Target, an RNA pyrophosphohydrolase from Planococcaceae: MMVELRKKVLAYITRGDGPDQQLLVYTMKDHPESGVQVPGGTIDRGELLMDALYREIEEETGILKDDLVLIGKLAKNTYFPRHRDRKYERTIFQLEYKGDGPDQWEHTVTGEGKDQGLELEIRWMRLSDIPDLAEKQDMAIDAL

Starting antibody Fv, VH and VL: VH: QITLKESGPTLVKPTQTLTLTCTVSGFSLTDYFVHWIRQPPGKALEWLGVIHTNGNTYYNAAFMSRLTITKDNSKNQVVLTMNNMDPVDTATYYCARYNARIGELEYWGQGTLVTVSS VL: DIQMTQSPSSLSASVGDRVTITCKASQDINEDLAWYQQKPGKAPKLLIYKASKRLTGVPDRFSGSGYGTDFTFTISSLQPEDIATYFCQQSKKRPATFGQGTKLEIK

Folding the sequences together gives this model.
């Protein structure tokens, strides 16, 4: 039986040290019911994992690769959807922000997909203040 | 209750301009994208375009030379204008609301049939 | 544009039968696929999103599966009220594109 693997990524973008360390999160403008999220998405066929990570960050936040330093992988989880011969692999990366951007801003999602034009509110939150994230995106917060 | 309703002429002559109005209720046009889709009789649905919350638009390239979508947030109206109508443009025209949480068109209007003939 | 090819174009089945409809995308769309039901004279009704997730209120007999290019929609036990045309739609890239539909009739 062949098992087709599909890969997803999340970005924990951090700044600061110690008890003041912060995580970059976003919400949909005027849609708090969508929850608090971190940048991420699905890796397209033929796309390198790291290219997908930086692409998703730029599309959803506007932050460029040159303002980020990859720290490493925090978690990697594999699961099988019920009744399927596929498996999904989610990899969570930590990246340190070294840019001079604002503490919060609005960003319009770029790219060619269905979410192009959505407006996101992006901000830094102290780790101690992070709520439960949408779709269990907070699963590796303790590894920071 | 979320609703969308298409209104406008049901008969248009070739070369004329079609104007359809989508009147929405139960949500704000500042919060949701609205799409236009049409269905020629007996054929597949065709996506026409979308107006974003900020008023920017994106059109299907096949129609973009003839198509304009505008809105008035205070009147809860989205307006489709299509120039130079042809009998092949005979279709039921729908407006629909995009649900960003699920990533699809969740609520649709009932549609209005527009016939293009001499 | 991404082409969506659906089969069969029509299908006749008995109450209680398992019905399977397939949809193939001309390029990889991950799981960004929806299934709609359209009854005569009515607007389409969304049933399935993300290839396999039922919208709230959709009966359990409706299900979807697939990832990439090949997708399947199933009615596990056909009911009389399921007479309709069913079609898929990809939402990976604009313009959104639709399958031509499968007309389902009860024997």
């Amino acid at each position: 039986m062949m098992v087709e693997l599909r890969k997803k990524v999340l970005a924990y973008i951090t700044r600061g040290d110690g008890p003041d360390q912060q995580l970059l999160v976003y919400t949909m403008k005027d849609h708090p019911e969508s929850g608090v999220q971190v940048p991420g998405g699905t890796i397209d066929r033929g796309e390198l994992l790291m290219d997908a990570l930086y692409r998703e960050i730029e599309e959803e936040t506007g932050i460029l690769k040159d303002d980020l330093v990859l720290i490493g992988k925090l978690a990697k989880n594999t699961y099988f959807p019920r009744h399927r011969d596929r498996k999904y692999e989610r990899t969570i990366f930590q990246l340190e922000y070294k840019g001079d951007g604002p503490d919060q801003w609005e960003h319009t999602v770029t790219g060619e997909g269905k979410d192009q034009g959505l407006e996101l509110e992006i901000r830094w939150m102290r780790l101690s203040d992070i709520p439960d994230l949408a779709e269990k995106q907070d699963m590796a917060i303790d590894a920071l | 209750q979320i609703t969308l309703k298409e209104s406008g002429p049901t008969l248009v002559k070739p070369t004329q301009t079609l104007t359809l109005t989508c009147t929405v209720s139960g949500f704000s046009l500042t919060d949701y994208f609205v799409h236009w889709i049409r269905q020629p009789p007996g054929k597949a649905l065709e996506w026409l375009g979308v107006i974003h919350t900020n008023g920017n638009t994106y059109y299907n390239a096949a129609f973009m030379s003839r198509l304009t979508i505008t809105k008035d947030n205070s009147k809860n109206q989205v307006v489709l204008t299509m120039n130079n109508m042809d009998p092949v443009d005979t279709a039921t025209y729908y407006c629909a609301r995009y649900n960003a949480r699920i990533g699809e068109l969740e609520y649709w209007g009932q549609g209005t049939l527009v016939t293009v003939s001499s | 544009d991404i082409q969506m090819t659906q089969s069969p174009s029509s299908l006749s089945a008995s109450v209680g039968d398992r019905v399977t409809i397939t949809c193939k995308a001309s390029q990889d769309i991950n799981e960004d696929l929806a299934w709609y039901q359209q009854k005569p004279g009515k607007a389409p009704k969304l049933l399935i999103y993300k290839a396999s997730k039922r919208l709230t209120g959709v009966p359990d007999r409706f299900s979807g599966s697939g990832y990439g290019t090949d997708f399947t929609f199933t009615i596990s036990s056909l009911q009389p009220e399921d007479i309709a045309t069913y079609f898929c739609q990809q939402s990976k890239k604009r313009p959104a594109t639709f399958g031509q539909g499968t007309k389902l009739e009860i024997k």

The site included the target loop from E112 to Q116 and the strand after it, G117 to E119, with K114 contacted by both antibody chains. VH also reached M28, D30 and H31, while VL covered T42, D44, R45 and a largely basic patch around R6, K8 and R86. Binder residues carry the prefix VH or VL, and unprefixed residues are the target's. Numbering is sequential along each chain.

All structures were computed, and each outcome reflects a model's assessment of the predicted interface, not a measurement. Each design was made from, and compared with, the best so far, called the incumbent.

## Design 1: VL S52D

VL S52, in CDR-L2, had no consistent contact with the target. The mutation to aspartate counted as a winner for predicted binding and was carried forward. VL D52 formed salt bridges with R84 and R86 and lay against R86. Pairing with these arginines probably outweighed the repulsion from nearby D85.

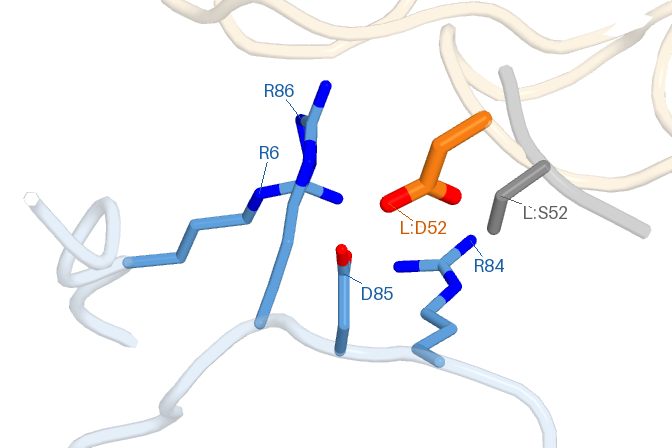
VL S52D with target R6, R84, D85 and R86, showing the old side chain in gray, the new one in orange and target residues in blue. Throughout, dashed lines are the polar contacts of just the one model drawn; the text goes by what most predictions agree on, which may be fewer bonds.

## Design 2: VH A100H

VH A100, in CDR-H3, rested against L118. Histidine pushed predicted binding upward and joined the incumbent. Its ring kept the L118 contact, reached M28 and H31, and hydrogen-bonded to S34. The larger side chain seemed to fill space that alanine had left empty.

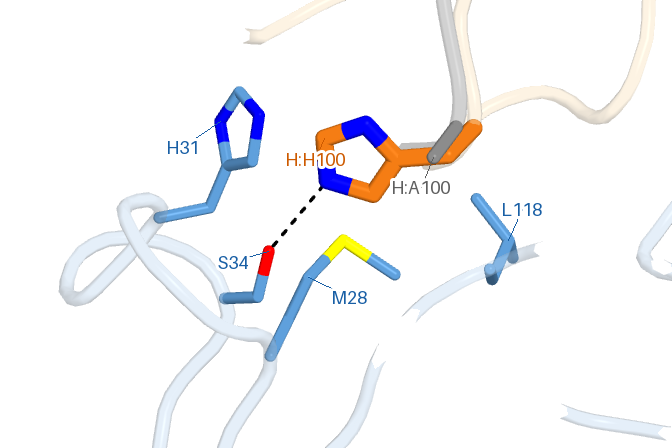
VH A100H with target M28, H31, S34 and L118.

## Design 3: VH Y98R

VH Y98, in CDR-H3, lay against K114 and hydrogen-bonded to D115. With arginine there, modelled binding got far worse, and the incumbent stayed. The complex could not be placed reliably, so no new contacts could be read. A positive charge beside K114 was a plausible cause.

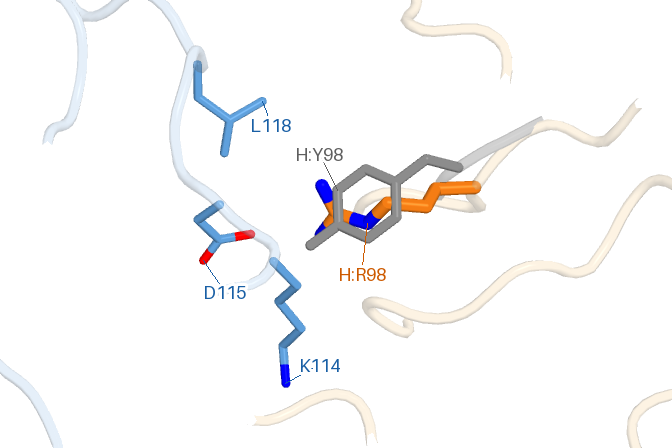
VH Y98R laid onto the earlier design's pose, with target K114, D115 and L118.

## Design 4: VH D31S

VH D31, in CDR-H1, made a backbone hydrogen bond to target H31 but held its carboxylate close to D30. Serine came out a winner for computed binding and was kept. The backbone bond survived, and VH T53 gained a hydrogen bond to E119. The likely benefit was relief of the repulsion between neighbouring acids.

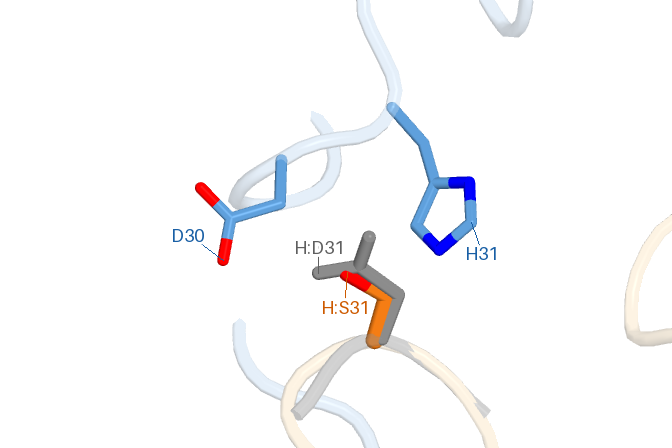
VH D31S with target D30 and H31.

## Design 5: VH Y32N + VL E31Y + VL K93E

VH Y32 leaned on target H31. VL E31, in CDR-L1, formed salt bridges with R6 and K8, and VL K93, in CDR-L3, with E112. Together the mutations drove predicted binding sharply downward and were dropped. No trustworthy arrangement of the complex emerged. Losing aromatic packing and complementary charges at once may have been responsible, but no mutation could be singled out.

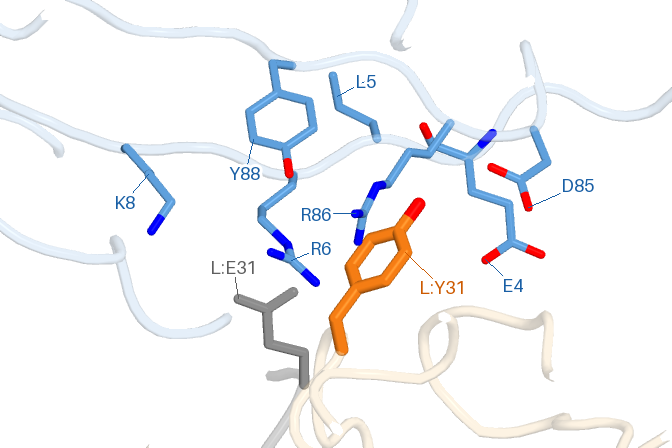
VL E31Y with target E4, L5, R6, K8, D85, R86 and Y88.

## Design 6: VH G103E

VH G103, in CDR-H3, only grazed K114. When it became glutamate, expected binding got much worse, and the incumbent held. VH E103 packed against K114 and formed a salt bridge with it, but also sat close to D115. That repulsion, perhaps with the cost of stripping water from a carboxylate, apparently exceeded the value of the new bridge.

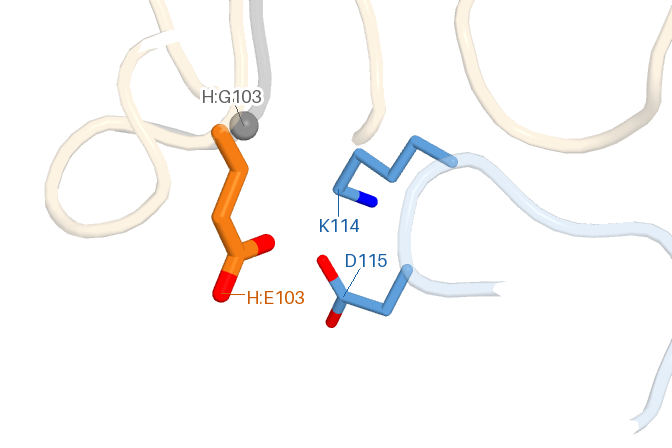
VH G103E with target K114 and D115.

## Design 7: VH H52F

VH H52, in CDR-H2, hydrogen-bonded to the Q116 backbone and rested on G117. Phenylalanine was a loser for predicted binding and was not kept. It contacted Q116 and G117, but its ring had no nitrogen to make the hydrogen bond, which probably mattered. Other contacts shifted too: VH Y98 traded its bond to D115 for one to the K114 backbone, and VL N30 lost hold of T42 and D44.

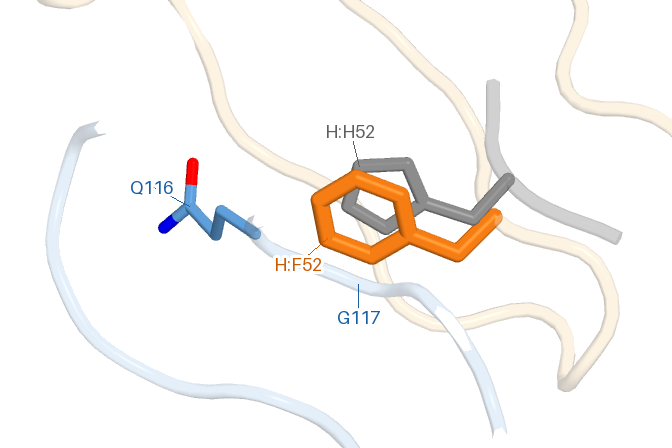
VH H52F with target Q116 and G117.

## Design 8: VH Y32S + VH F33A + VH H100P

In CDR-H1, VH Y32 touched target H31 and VH F33 covered Q116, G117 and L118. VH H100 contacted M28, H31, S34 and L118. The combination pushed modelled binding far down and was discarded. VH S32 scarcely reached H31, VH A33 made no lasting contact, and VH P100 kept M28 and H31 but lost S34 and L118. Removing so much aromatic surface was the likely cause, although each mutation's share was unknown.

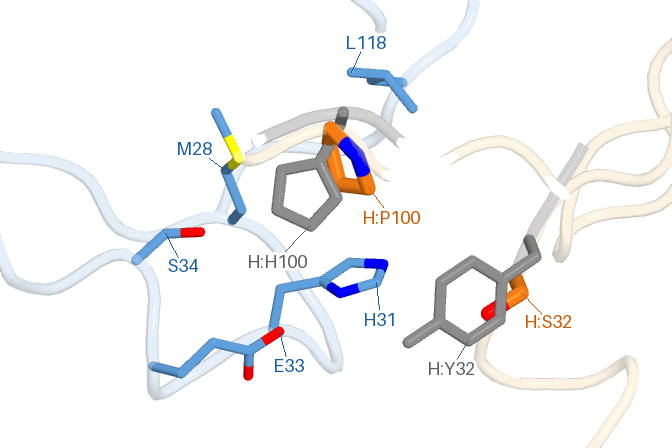
VH H100P + VH Y32S with target M28, H31, E33, S34 and L118.

## Design 9: VH Y98N

VH Y98 still packed against K114 and hydrogen-bonded to D115 in the incumbent. With asparagine, predicted binding stayed about where it was, and tyrosine was retained. VH N98 had no regular target contact, while VL S91 gained a backbone hydrogen bond with K114 and VL R94 lost one. The tyrosine therefore looked dispensable, suggesting that arginine had done harm in design 3 through its own charge or shape.

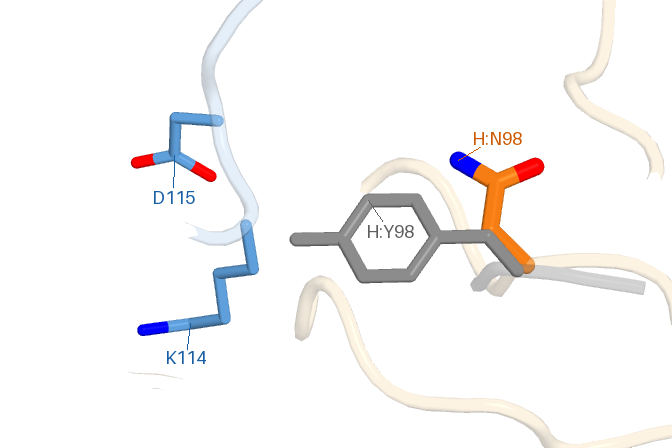
VH Y98N with target K114 and D115.

## Design 10: VH Y98R + VL D32G + VL S91Y

All three original residues met K114: VH Y98 through packing, VL D32 through a salt bridge and VL S91 through a glancing contact. This set was a heavy loser for computed binding, leaving the incumbent in place. Its modelled orientation was too uncertain to interpret. VH Y98R had been very damaging alone, so any further cost of removing the acid or crowding the lysine could not be separated.

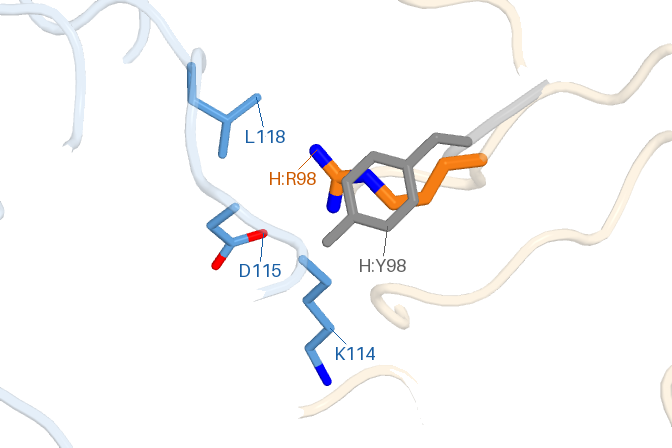
VH Y98R overlaid on the earlier design's pose, with target K114, D115 and L118.

## Design 11: VH G103E + VH E104D + VL E31Y

VH G103 and VH E104 each brushed K114, while VL E31 paired with R6 and K8. These mutations sent predicted binding steeply downward, and none was kept. VH E103 again bridged to K114 while sitting near D115, and VH D104 made no persistent contact. VL Y31 lay against R6 and K8 and hydrogen-bonded to K8 and T42, in place of the salt bridges. Given design 6, VH G103E could have sufficed for the drop, leaving the other mutations' effects unresolved.

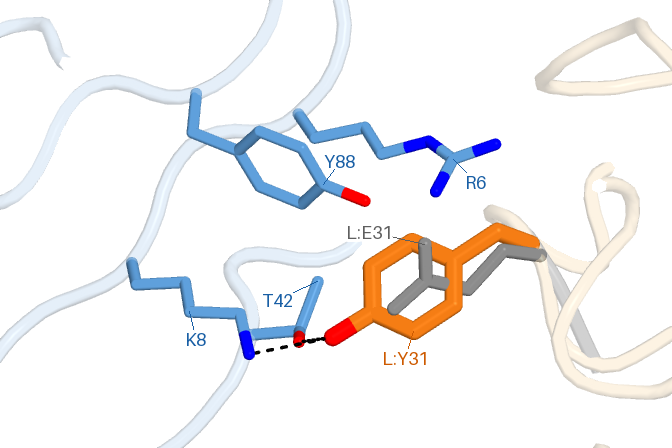
VL E31Y with target R6, K8, T42 and Y88.

## Design 12: VH N54R + VH Y98D + VL K92S

VH N54, in CDR-H2, lightly touched T108 and E119. VH Y98 engaged K114 and D115, and VL K92, in CDR-L3, formed a salt bridge with D44. With all three replaced, expected binding got far worse, and the incumbent remained. There was no dependable structure to explain why. An acid near D115 and the loss of the D44 pairing were both candidates, neither tested alone.

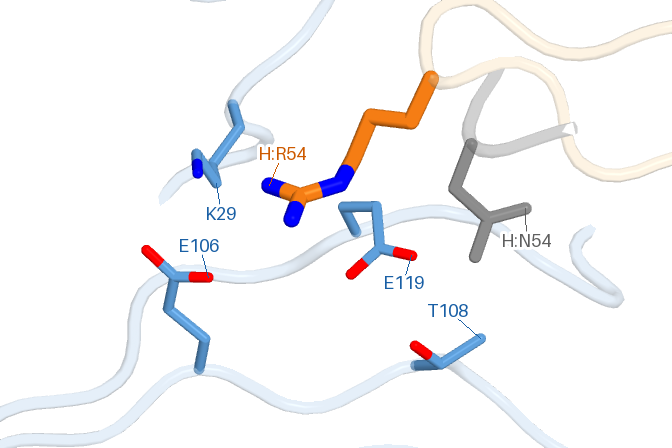
VH N54R with target K29, E106, T108 and E119.

## Design 13: VH Y58V + VH G103L + VL K53T

VH Y58, in CDR-H2, lay against Q116, and VH G103 just reached K114. VL K53, in CDR-L2, pressed against the similarly charged R84. The trio was a winner for predicted binding and became the incumbent. VH L103 packed against K114, D115 and L118, VL T53 no longer held contact with the target, and VH V58 only skimmed Q116. Nearby, VH H100 gained a hydrogen bond to H31, and the bond from VH Y98 moved from D115 to the K114 backbone. Uncharged packing on the loop and less repulsion at R84 may both have helped, but no variant isolated either.

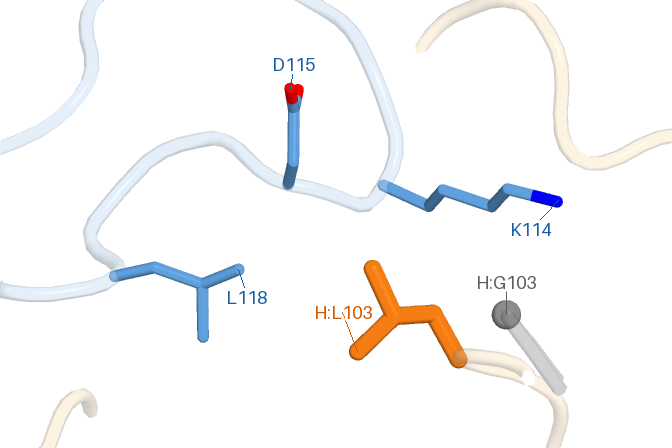
VH G103L with target K114, D115 and L118.

## Design 14: VH H100L

In this incumbent, VH H100 packed against target H31 and hydrogen-bonded to it. Leucine moved modelled binding essentially nowhere, so histidine stayed. VH L100 kept the packing without the hydrogen bond. Taken with design 2, this suggested that enough bulk to reach H31 mattered more than polarity.

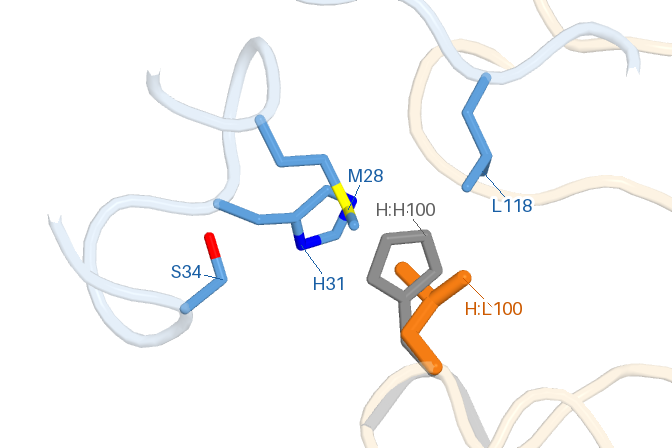
VH H100L with target M28, H31, S34 and L118.

## Final design

Design 13 was the overall best, with predicted binding far better than that of the start. It carried VH D31S + VH Y58V + VH A100H + VH G103L + VL S52D + VL K53T.

Its sequence: VH: QITLKESGPTLVKPTQTLTLTCTVSGFSLTSYFVHWIRQPPGKALEWLGVIHTNGNTVYNAAFMSRLTITKDNSKNQVVLTMNNMDPVDTATYYCARYNHRILELEYWGQGTLVTVSS VL: DIQMTQSPSSLSASVGDRVTITCKASQDINEDLAWYQQKPGKAPKLLIYKADTRLTGVPDRFSGSGYGTDFTFTISSLQPEDIATYFCQQSKKRPATFGQGTKLEIK

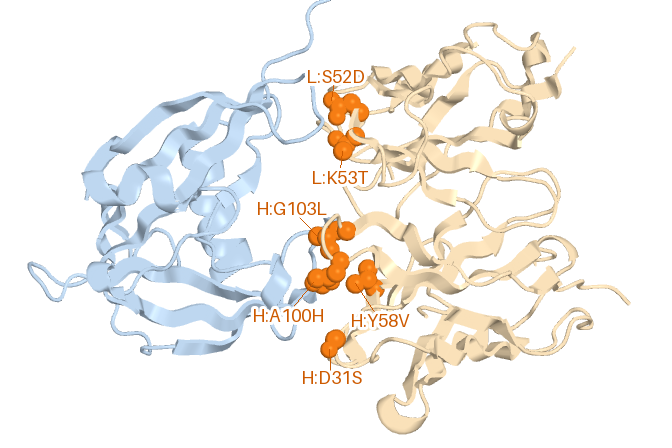
The whole final complex, with the target in pale blue, the binder in pale orange and side chains that differ from the start as orange spheres.

## What the predictions favored

Around K114, the favored design combined salt bridges from VL D32 and VH E104 with uncharged packing from VH L103, VH Y98 and VL S91. Asparagine was also tolerated at VH 98. VL R94 and VH H52 hydrogen-bonded to the same loop's backbone, and histidine was preferred to phenylalanine at VH 52. Toward H31 and L118, the best design kept aromatic rings at VH 32 and VH 33, with histidine or leucine serving about equally at VH 100.

Elsewhere the predictions favored matched charges: acids at VL 28, VL 31 and VL 52 facing R45, R6 and R86, and lysines at VL 92 and VL 93 facing D44 and E112. A small neutral residue suited VH 31 beside D30, and possibly VL 53 beside R84.

The clearest things to avoid were arginine at VH 98 and glutamate at VH 103, probably because adjacent K114 and D115 offered a repelling neighbour for either charge. Combinations that stripped the CDR-H1 aromatics or the VL salt bridges were also predicted to bind far worse.